# Substitutions in a minibinder against PTS glucose transporter subunit IIA

The target was PTS glucose transporter subunit IIA from Bacillota.

Target sequence: MLKKLFGKKEEAPKNIEIKSPLSGNLLTLEEVPDPVFSQKMMGDGIAIEPTEGKVVSPIDGEVVQVFPTKHAIGLKAKNGAEILIHIGLETVSMEGNGFDAHVSEGSKVSVGDPLVTFDLDLVKSEAKSIITPVIITNGDDLAGIEKKSASTVQAGQDTVMDVSSK

Starting binder sequence: RERTFRIILVLRKRNEDGNTVVSLFIAFEEPDGEVRAVRYEFEFDGDELVDAESDDFSDEEAYEAALAYARR

Modelled complex:
């Protein structure tokens, strides 16, 4: 391999796999009990019903946003796909209680890197749902999104979507 | 007939001019159960609203609720 600059990548990948950011049950967006997500008002994607309170990076890329209440994180993958992980439903109202972020805006991340830990039992008791949408917010800029099906997934291991750049 | 407004996402940042930009994604349920969502972005110079952007300005109640939240 000819190293141009310390082994920097020569080109961004066109197609990437989106790993599950949580361990739990894989759901379609249509199964999410909130029309904002189930009608794809924020974009296409999938959802996870978590069995653990740990969110890891689904991609190699960059953290572009940690929302002030830490219930949501925005990421950008190397092919330009933008991913929103919205932990639980109606969790803005918890005002960050029960959420700890382990990254900040601009952090470089790899698949499996910890992003947020949260108190799963607290979310169950305080929020509408623990169901966590994982949304591609810029689908119009991409060539395609292929959603996978499975009954259960493990954080950082199982692929939940394949996303292709134009 | 009471409309319930939910904040889905809120973000506050300072732009290059030193102004505060508040970005909101809000949802509301109509009495018939239909859910709608609107994006707003408000720019403030101190307490003064100097710009507003949205994907839909047609709902005055949604605008006023979003603006009131952004000022908090």
């Amino acid at each position: 391999m000819l190293k141009k600059l310390f082994g920097k990548k020569e080109e961004a990948p066109k197609n990437i796999e989106i790993k599950s950011p949580l361990s739990g049950n894989l759901l379609t967006l249509e199964e999410v009990p909130d029309p904002v997500f189930s009608q794809k008002m924020m974009g296409d994607g999938i959802a996870i019903e978590p069995t653990e309170g740990k969110v890891v990076s689904p991609i190699d890329g960059e953290v572009v946003q940690v929302f002030p209440t830490k219930h949501a994180i925005g990421l950008k993958a190397k092919n330009g796909a933008e991913i929103l992980i919205h932990i639980g439903l109606e969790t803005v109202s918890m005002e960050g209680n029960g959420f700890d972020a382990h990254v900040s805006e601009g952090s470089k991340v790899s698949v499996g890197d910890p992003l947020v830990t949260f108190d799963l039992d607290l979310v169950k008791s305080e929020a509408k749902s623990i169901i966590t949408p994982v949304i591609i917010t810029n689908g119009d800029d991409l060539a395609g999104i292929e959603k996978k099906s499975a009954s259960t997934v493990q954080a950082g291991q199982d692929t939940v979507m394949d996303v292709s750049s134009k | 007939r009471e409309r319930t407004f939910r904040i889905i996402l809120v973000l506050r940042k300072r732009n290059e001019d030193g102004n505060t930009v508040v970005s909101l994604f809000i949802a509301f349920e109509e009495p018939d159960g239909e859910v709608r969502a609107v994006r707003y972005e408000f720019e403030f110079d101190g307490d003064e609203l100097v710009d507003a952007e949205s994907d839909d300005f047609s709902d005055e109640e949604a605008y006023e609720a979003a603006l009131a939240y952004a000022r908090r």

Every structure and outcome described here came from a model's prediction, and none was measured in an experiment.

## p.Leu9Met

The first candidate, p.Leu9Met, scored below the starting design. Leu9, on the binder's first strand, had rested against the target's Met42 and Phe67, whereas the methionine variant could not be placed reliably. The contacts did not explain why such a conservative substitution cost anything here.

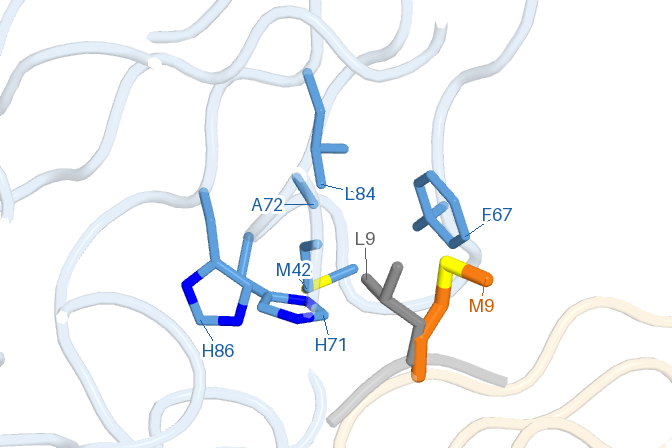
p.Leu9Met laid onto the earlier pose, with the old side chain gray, the new one orange, and target residues including Met42 and Phe67 blue. Throughout, dashed lines are the polar contacts of just the one model drawn; the text follows the consensus of the predictions, so the two can differ.

## p.Val10Met

Next door, p.Val10Met ranked about level with the start and was not kept. Valine had only grazed the target's Phe67 and Pro68, and methionine likewise grazed Gln65 and Phe67. Binder Arg6 also lost its contacts with target Glu90.

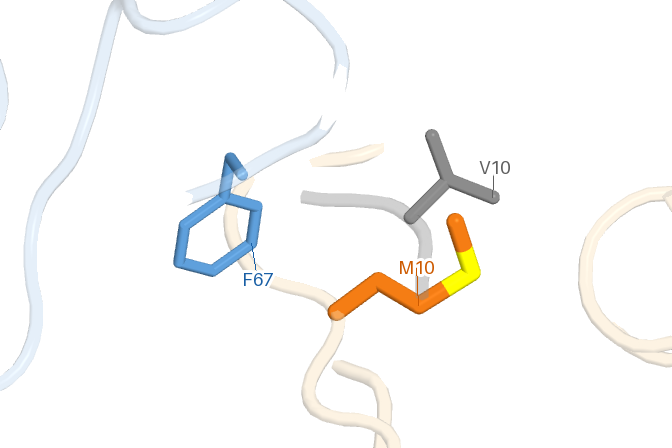
p.Val10Met beside target Phe67.

## p.Arg6Ile + p.Ala37Glu + p.Arg39Lys

Together, p.Arg6Ile + p.Ala37Glu + p.Arg39Lys were predicted to weaken binding greatly, and no dependable complex emerged. Binder Arg6 had formed salt bridges with the target's Asp34 and Glu90, while Ala37 and Arg39 had hardly reached the target. Losing those bridges was a plausible cause, though the substitutions were not separated.

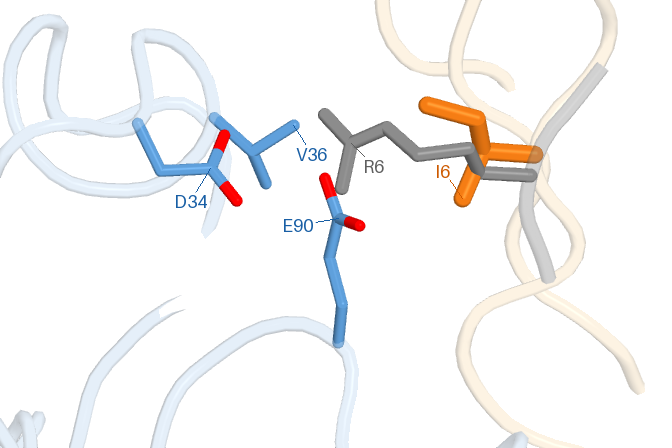
p.Arg6Ile laid onto the earlier pose near target Asp34, Val36 and Glu90.

## p.Arg6Pro

The single substitution p.Arg6Pro also ranked far lower, with its placement uncertain. Proline offered no charge to pair with the target's Asp34 and Glu90, and its ring may also have distorted the binder's first strand.

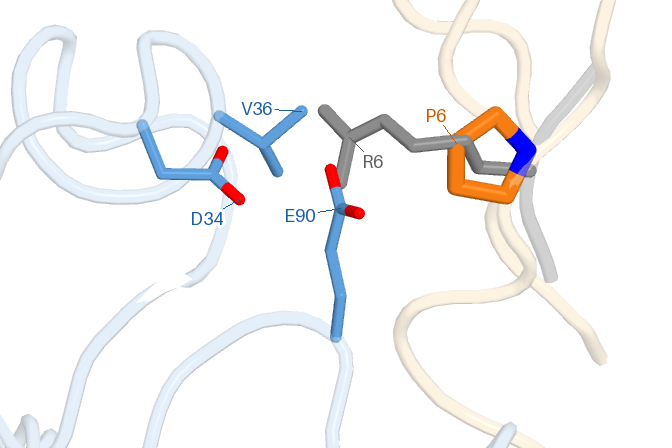
p.Arg6Pro with target Asp34, Val36 and Glu90.

## p.Val35Asp

With p.Val35Asp, the design came out behind in the prediction. Val35, on the binder's third strand, had lain against the target's Pro35 and Met41, and the variant found no convincing fit. A carboxylate probably suited those nonpolar neighbours poorly.

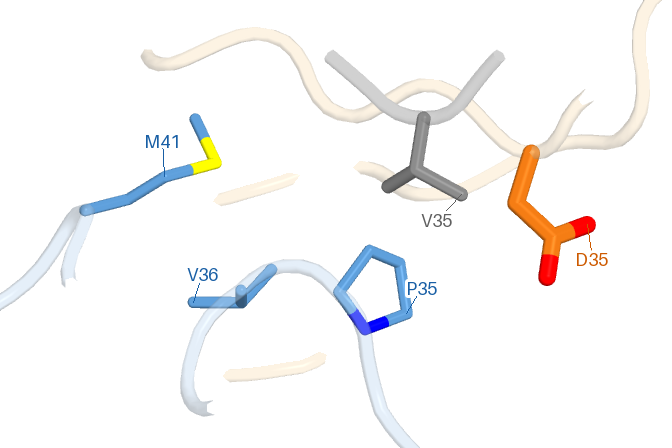
p.Val35Asp near target Pro35, Val36 and Met41.

## p.Ile7Val + p.Leu11Arg + p.Lys13Tyr

The combination p.Ile7Val + p.Leu11Arg + p.Lys13Tyr scored below the start. Binder Ile7 had leaned on target Val92 and binder Leu11 on target Gln65, while Lys13 had no regular partner. With three substitutions and no trustworthy arrangement, the loss could not be assigned to any one.

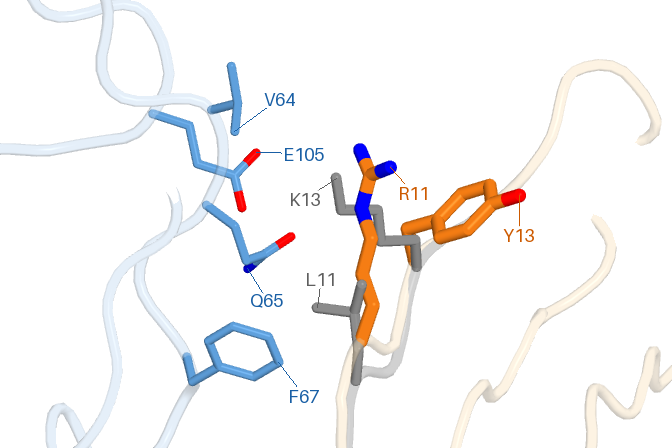
p.Leu11Arg + p.Lys13Tyr laid onto the earlier pose near target Gln65, Phe67 and Glu105.

## p.Leu9Phe

The substitution p.Leu9Phe was predicted to diminish binding, and the binder's position became unclear. A rigid aromatic ring may have fitted badly where leucine had met the target's Met42 and Phe67.

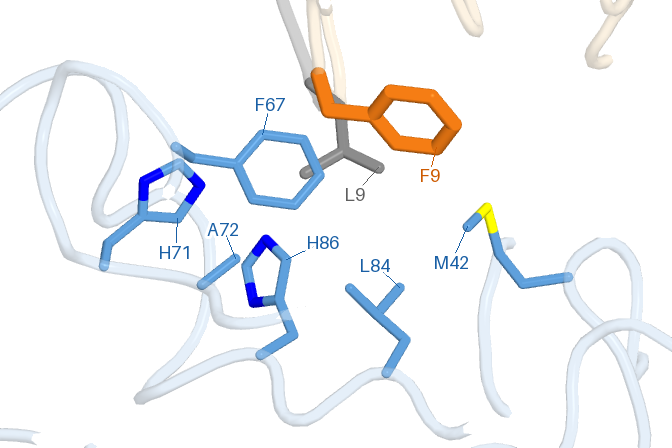
p.Leu9Phe among target residues including Met42, Phe67 and Leu84.

## p.Ile8Lys

The p.Ile8Lys candidate ranked much lower and had no reliable placement. Binder Ile8 had contacted target Val36 and made a backbone hydrogen bond to target His71. Lysine could in principle keep that bond, so a charge beside nonpolar Val36 seemed the likelier problem.

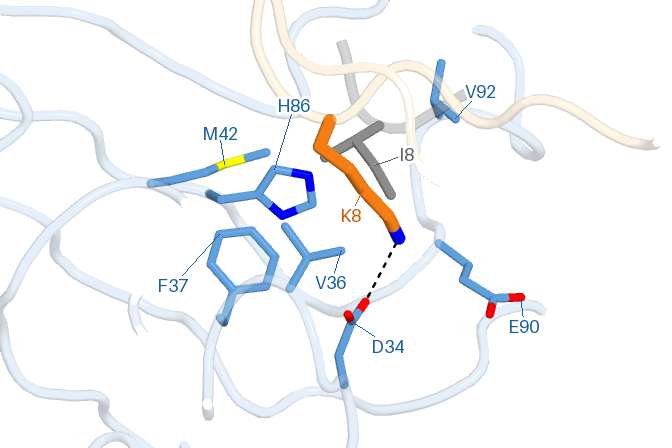
p.Ile8Lys near target Val36, Phe37 and His86.

## p.Leu9Ala

With p.Leu9Ala, the design scored far below the start, and the complex was left unresolved. Alanine's lone methyl group was probably too short to replace leucine against the target's Met42 and Phe67.

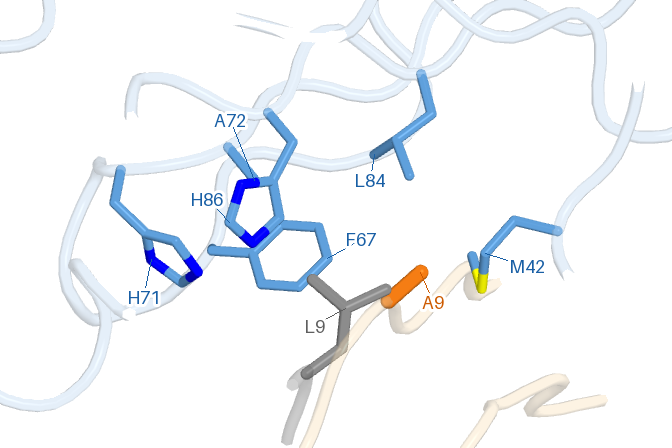
p.Leu9Ala with target Met42, Phe67 and Leu84.

## p.Leu9Asp + p.Arg36Tyr + p.Arg39Pro

The candidate p.Leu9Asp + p.Arg36Tyr + p.Arg39Pro came out far behind in the prediction, without a credible pose. Binder Arg36 and Arg39 had only brushed target Met41 and Met42, respectively. A charge at leucine's hydrophobic contact and a proline within the third strand were both reasonable suspects.

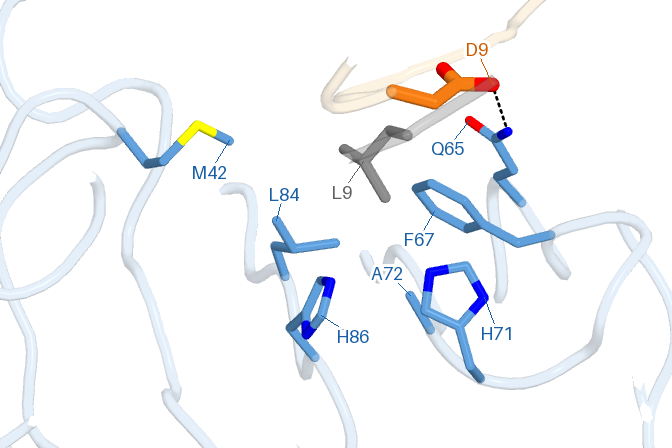
p.Leu9Asp near target Met42, Phe67 and His86.

## p.Val10Trp

The substitution p.Val10Trp was predicted to strengthen binding greatly. Where valine had skimmed the target's Phe67 and Pro68, tryptophan settled against Pro68 and Thr69. Its broad ring apparently covered a loop surface that neither valine nor methionine had engaged well. This became the best design so far.

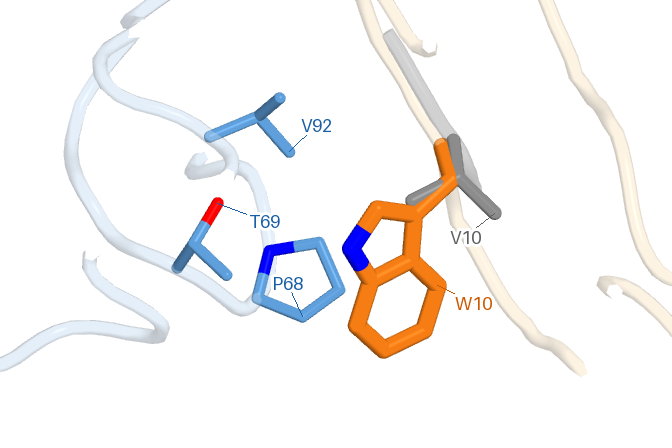
p.Val10Trp with target Pro68, Thr69 and Val92.

## p.Ile8Leu + p.Trp10Val + p.Arg36Tyr

Against that design, p.Ile8Leu + p.Trp10Val + p.Arg36Tyr ranked far lower and could not be positioned with confidence. Restoring valine removed the ring that had covered target Pro68 and Thr69. That reversal alone could have explained the drop, leaving the effects of the other two substitutions unknown.

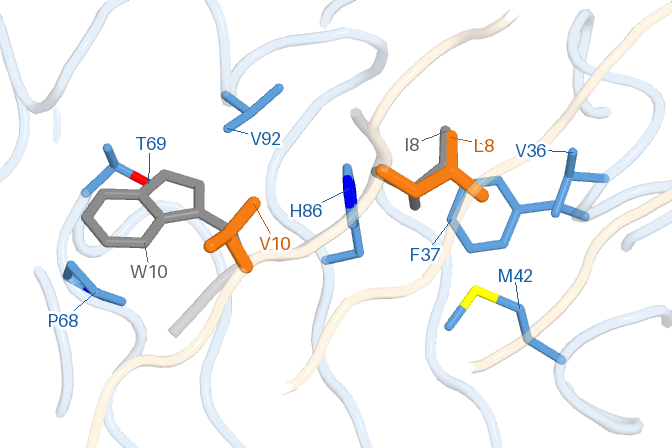
p.Ile8Leu + p.Trp10Val near target Val36, Pro68 and Thr69.

## p.Ala37Leu

Adding p.Ala37Leu gave a candidate that scored above the best design so far. Alanine, on the third strand, had scarcely reached target Met41, but leucine nestled against Val36, Met41 and Met42. Binder Leu9 also gained contact with target Leu84. The larger side chain seemed to fill out a hydrophobic patch, and it was carried forward with Trp10.

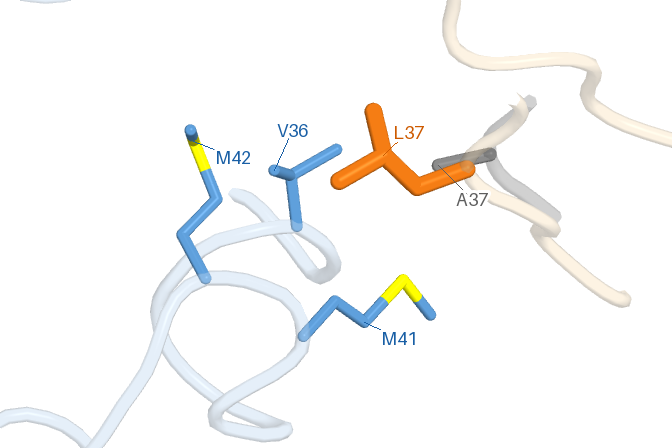
p.Ala37Leu beside target Val36, Met41 and Met42.

## p.Trp10Ser

The substitution p.Trp10Ser was predicted to weaken binding. Tryptophan's close fit against target Pro68 and Thr69 gave way to glancing contact with Phe67 and Pro68, much as with valine. This again suggested that the loop favored a broad side chain.

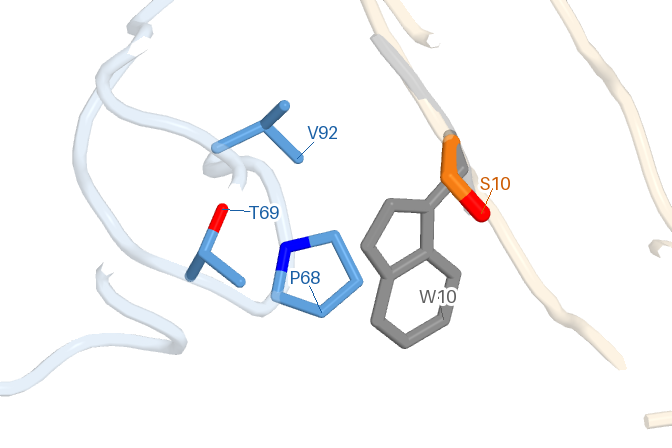
p.Trp10Ser with target Pro68, Thr69 and Val92.

## p.Leu9Met + p.Phe28Val + p.Phe57Pro

The candidate p.Leu9Met + p.Phe28Val + p.Phe57Pro came out ahead in the prediction, and all three substitutions were kept. Binder Leu9 had contacted the target's Phe67 and Leu84; methionine retained both and added Met42, His71, Ala72 and His86. Binder positions 28, in the second strand, and 57, in a loop, had no lasting target contact before or after.

Methionine's flexibility may have helped it fill this pocket, but p.Leu9Met alone had scored below the start. The difference could have come from its two companions or from the Trp10 and Leu37 now present, so no single substitution earned the credit.

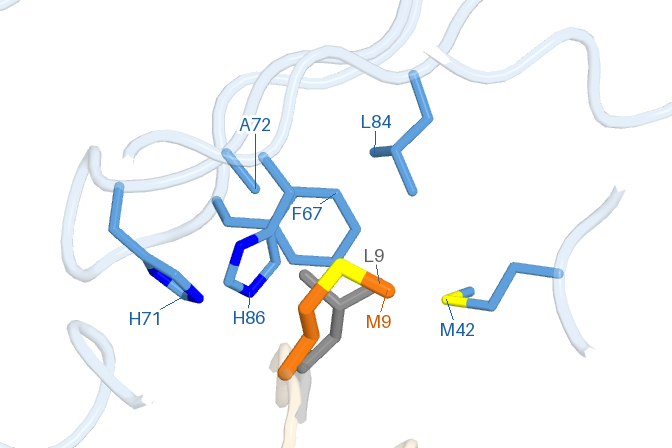
p.Leu9Met among target Met42, Phe67, His71, Ala72, Leu84 and His86.

## p.Ile8Val

Predicted binding was essentially unchanged by p.Ile8Val, and Ile8 stayed. Valine lost the contact with target Val36 but preserved the backbone hydrogen bond to target His71. A slightly smaller, branched, nonpolar residue apparently sufficed here.

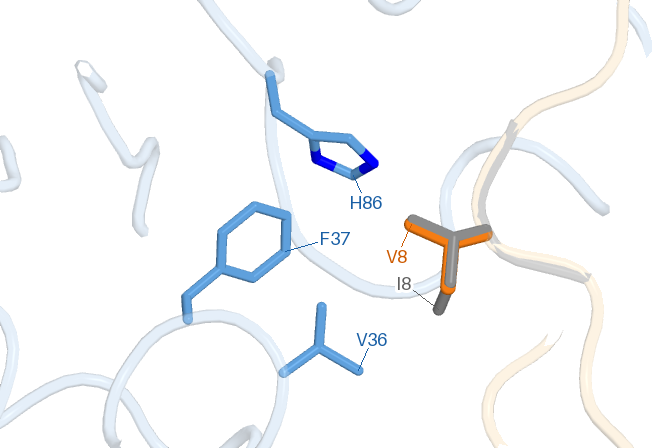
p.Ile8Val near target Val36, Phe37 and His86.

## p.Leu37Lys

The p.Leu37Lys candidate scored far below the best design so far. Lysine still lay along the target's Met41 and Met42, and even hydrogen-bonded to the Met41 backbone. However, contact with target Val36 disappeared, and binder Met9 lost target His71. The new bond seemingly could not offset poorer packing and a charge on a hydrophobic patch.

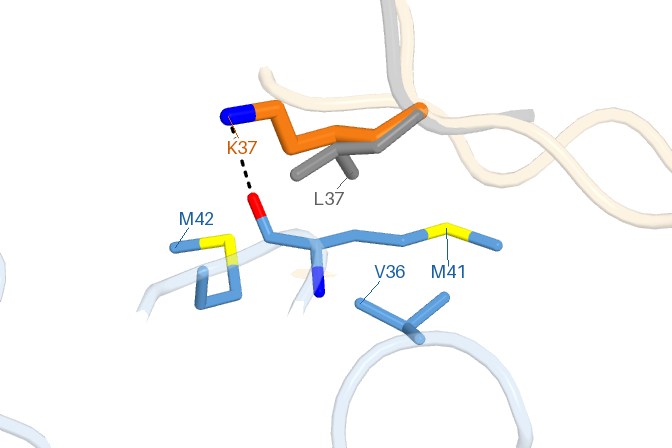
p.Leu37Lys beside target Val36, Met41 and Met42.

## p.Ile8Arg

The substitution p.Ile8Arg was predicted to diminish binding sharply, leaving no well-defined complex. As with lysine, a long, charged side chain probably could not take isoleucine's place against target Val36, despite the acidic target residues nearby.

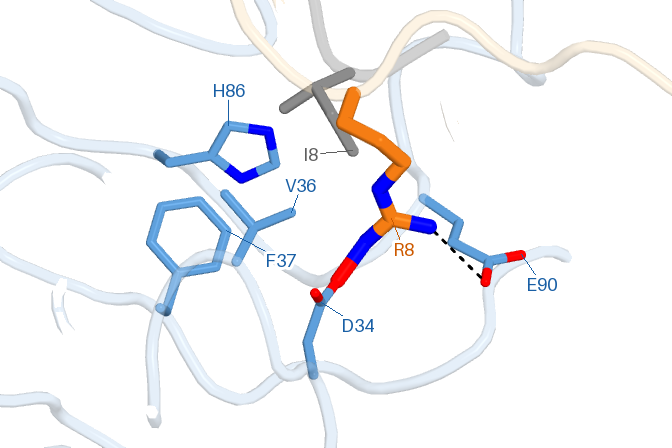
p.Ile8Arg with target Asp34, Val36, Phe37 and Glu90.

## p.Ile8Val + p.Val35Arg + p.Leu37Phe

The combination p.Ile8Val + p.Val35Arg + p.Leu37Phe ranked far lower, and its placement was unreliable. Since p.Ile8Val alone had been neutral, suspicion fell on positions 35 and 37, which together had covered the target's Pro35, Val36, Met41 and Met42. Arginine's charge, phenylalanine's bulk or both may have disrupted that fit.

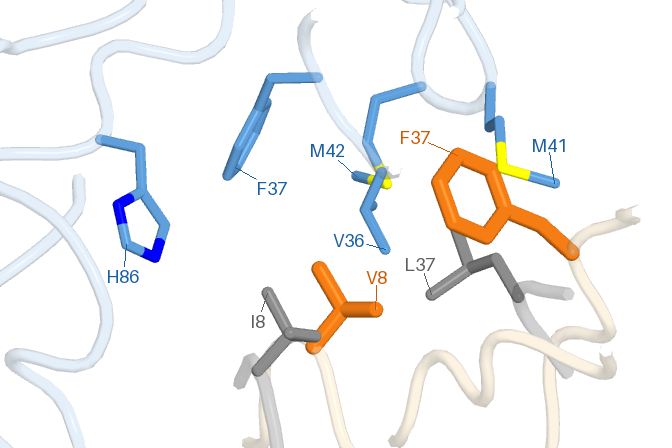
p.Ile8Val + p.Leu37Phe near target Val36, Met41 and Met42.

## The final design and what the target favored

The best design overall carried p.Leu9Met + p.Val10Trp + p.Phe28Val + p.Ala37Leu + p.Phe57Pro. It ranked far higher than the start, and its interface was predicted with confidence.

Final binder sequence: RERTFRIIMWLRKRNEDGNTVVSLFIAVEEPDGEVRLVRYEFEFDGDELVDAESDDPSDEEAYEAALAYARR

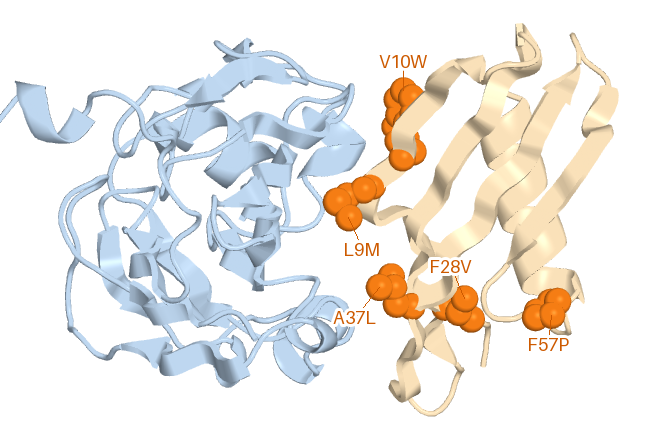
The whole final complex, with the target pale blue, the binder pale orange, and side chains that differ from the start as orange spheres.

The predictions favored a largely hydrophobic interface centred on the binder's first strand. Position 8 suited isoleucine or valine, with its backbone bonded to target His71. Position 9 suited leucine or, in the final sequence context, methionine, reaching toward target Phe67 and Leu84. Tryptophan at position 10, against target Pro68 and Thr69, gave the largest predicted gain. On the third strand, aliphatic Val35 and Leu37 covered the target's patch of Pro35, Val36, Met41 and Met42.

Around this core, binder Ile7 met target Val92, Leu11 met target Gln65, Phe67 and Pro68, and Phe25 met target Met42. Positive charges sat where they had partners: binder Arg6 paired with target Asp34 and Glu90, and binder Lys13 with target Glu105 and Gln65, although Lys13 was never varied alone.

The predictions argued against lysine or arginine at position 8, aspartate at 35 and lysine at 37, all charges facing nonpolar surface. They also disfavored proline in place of Arg6, alanine or phenylalanine at position 9, and a small side chain at position 10.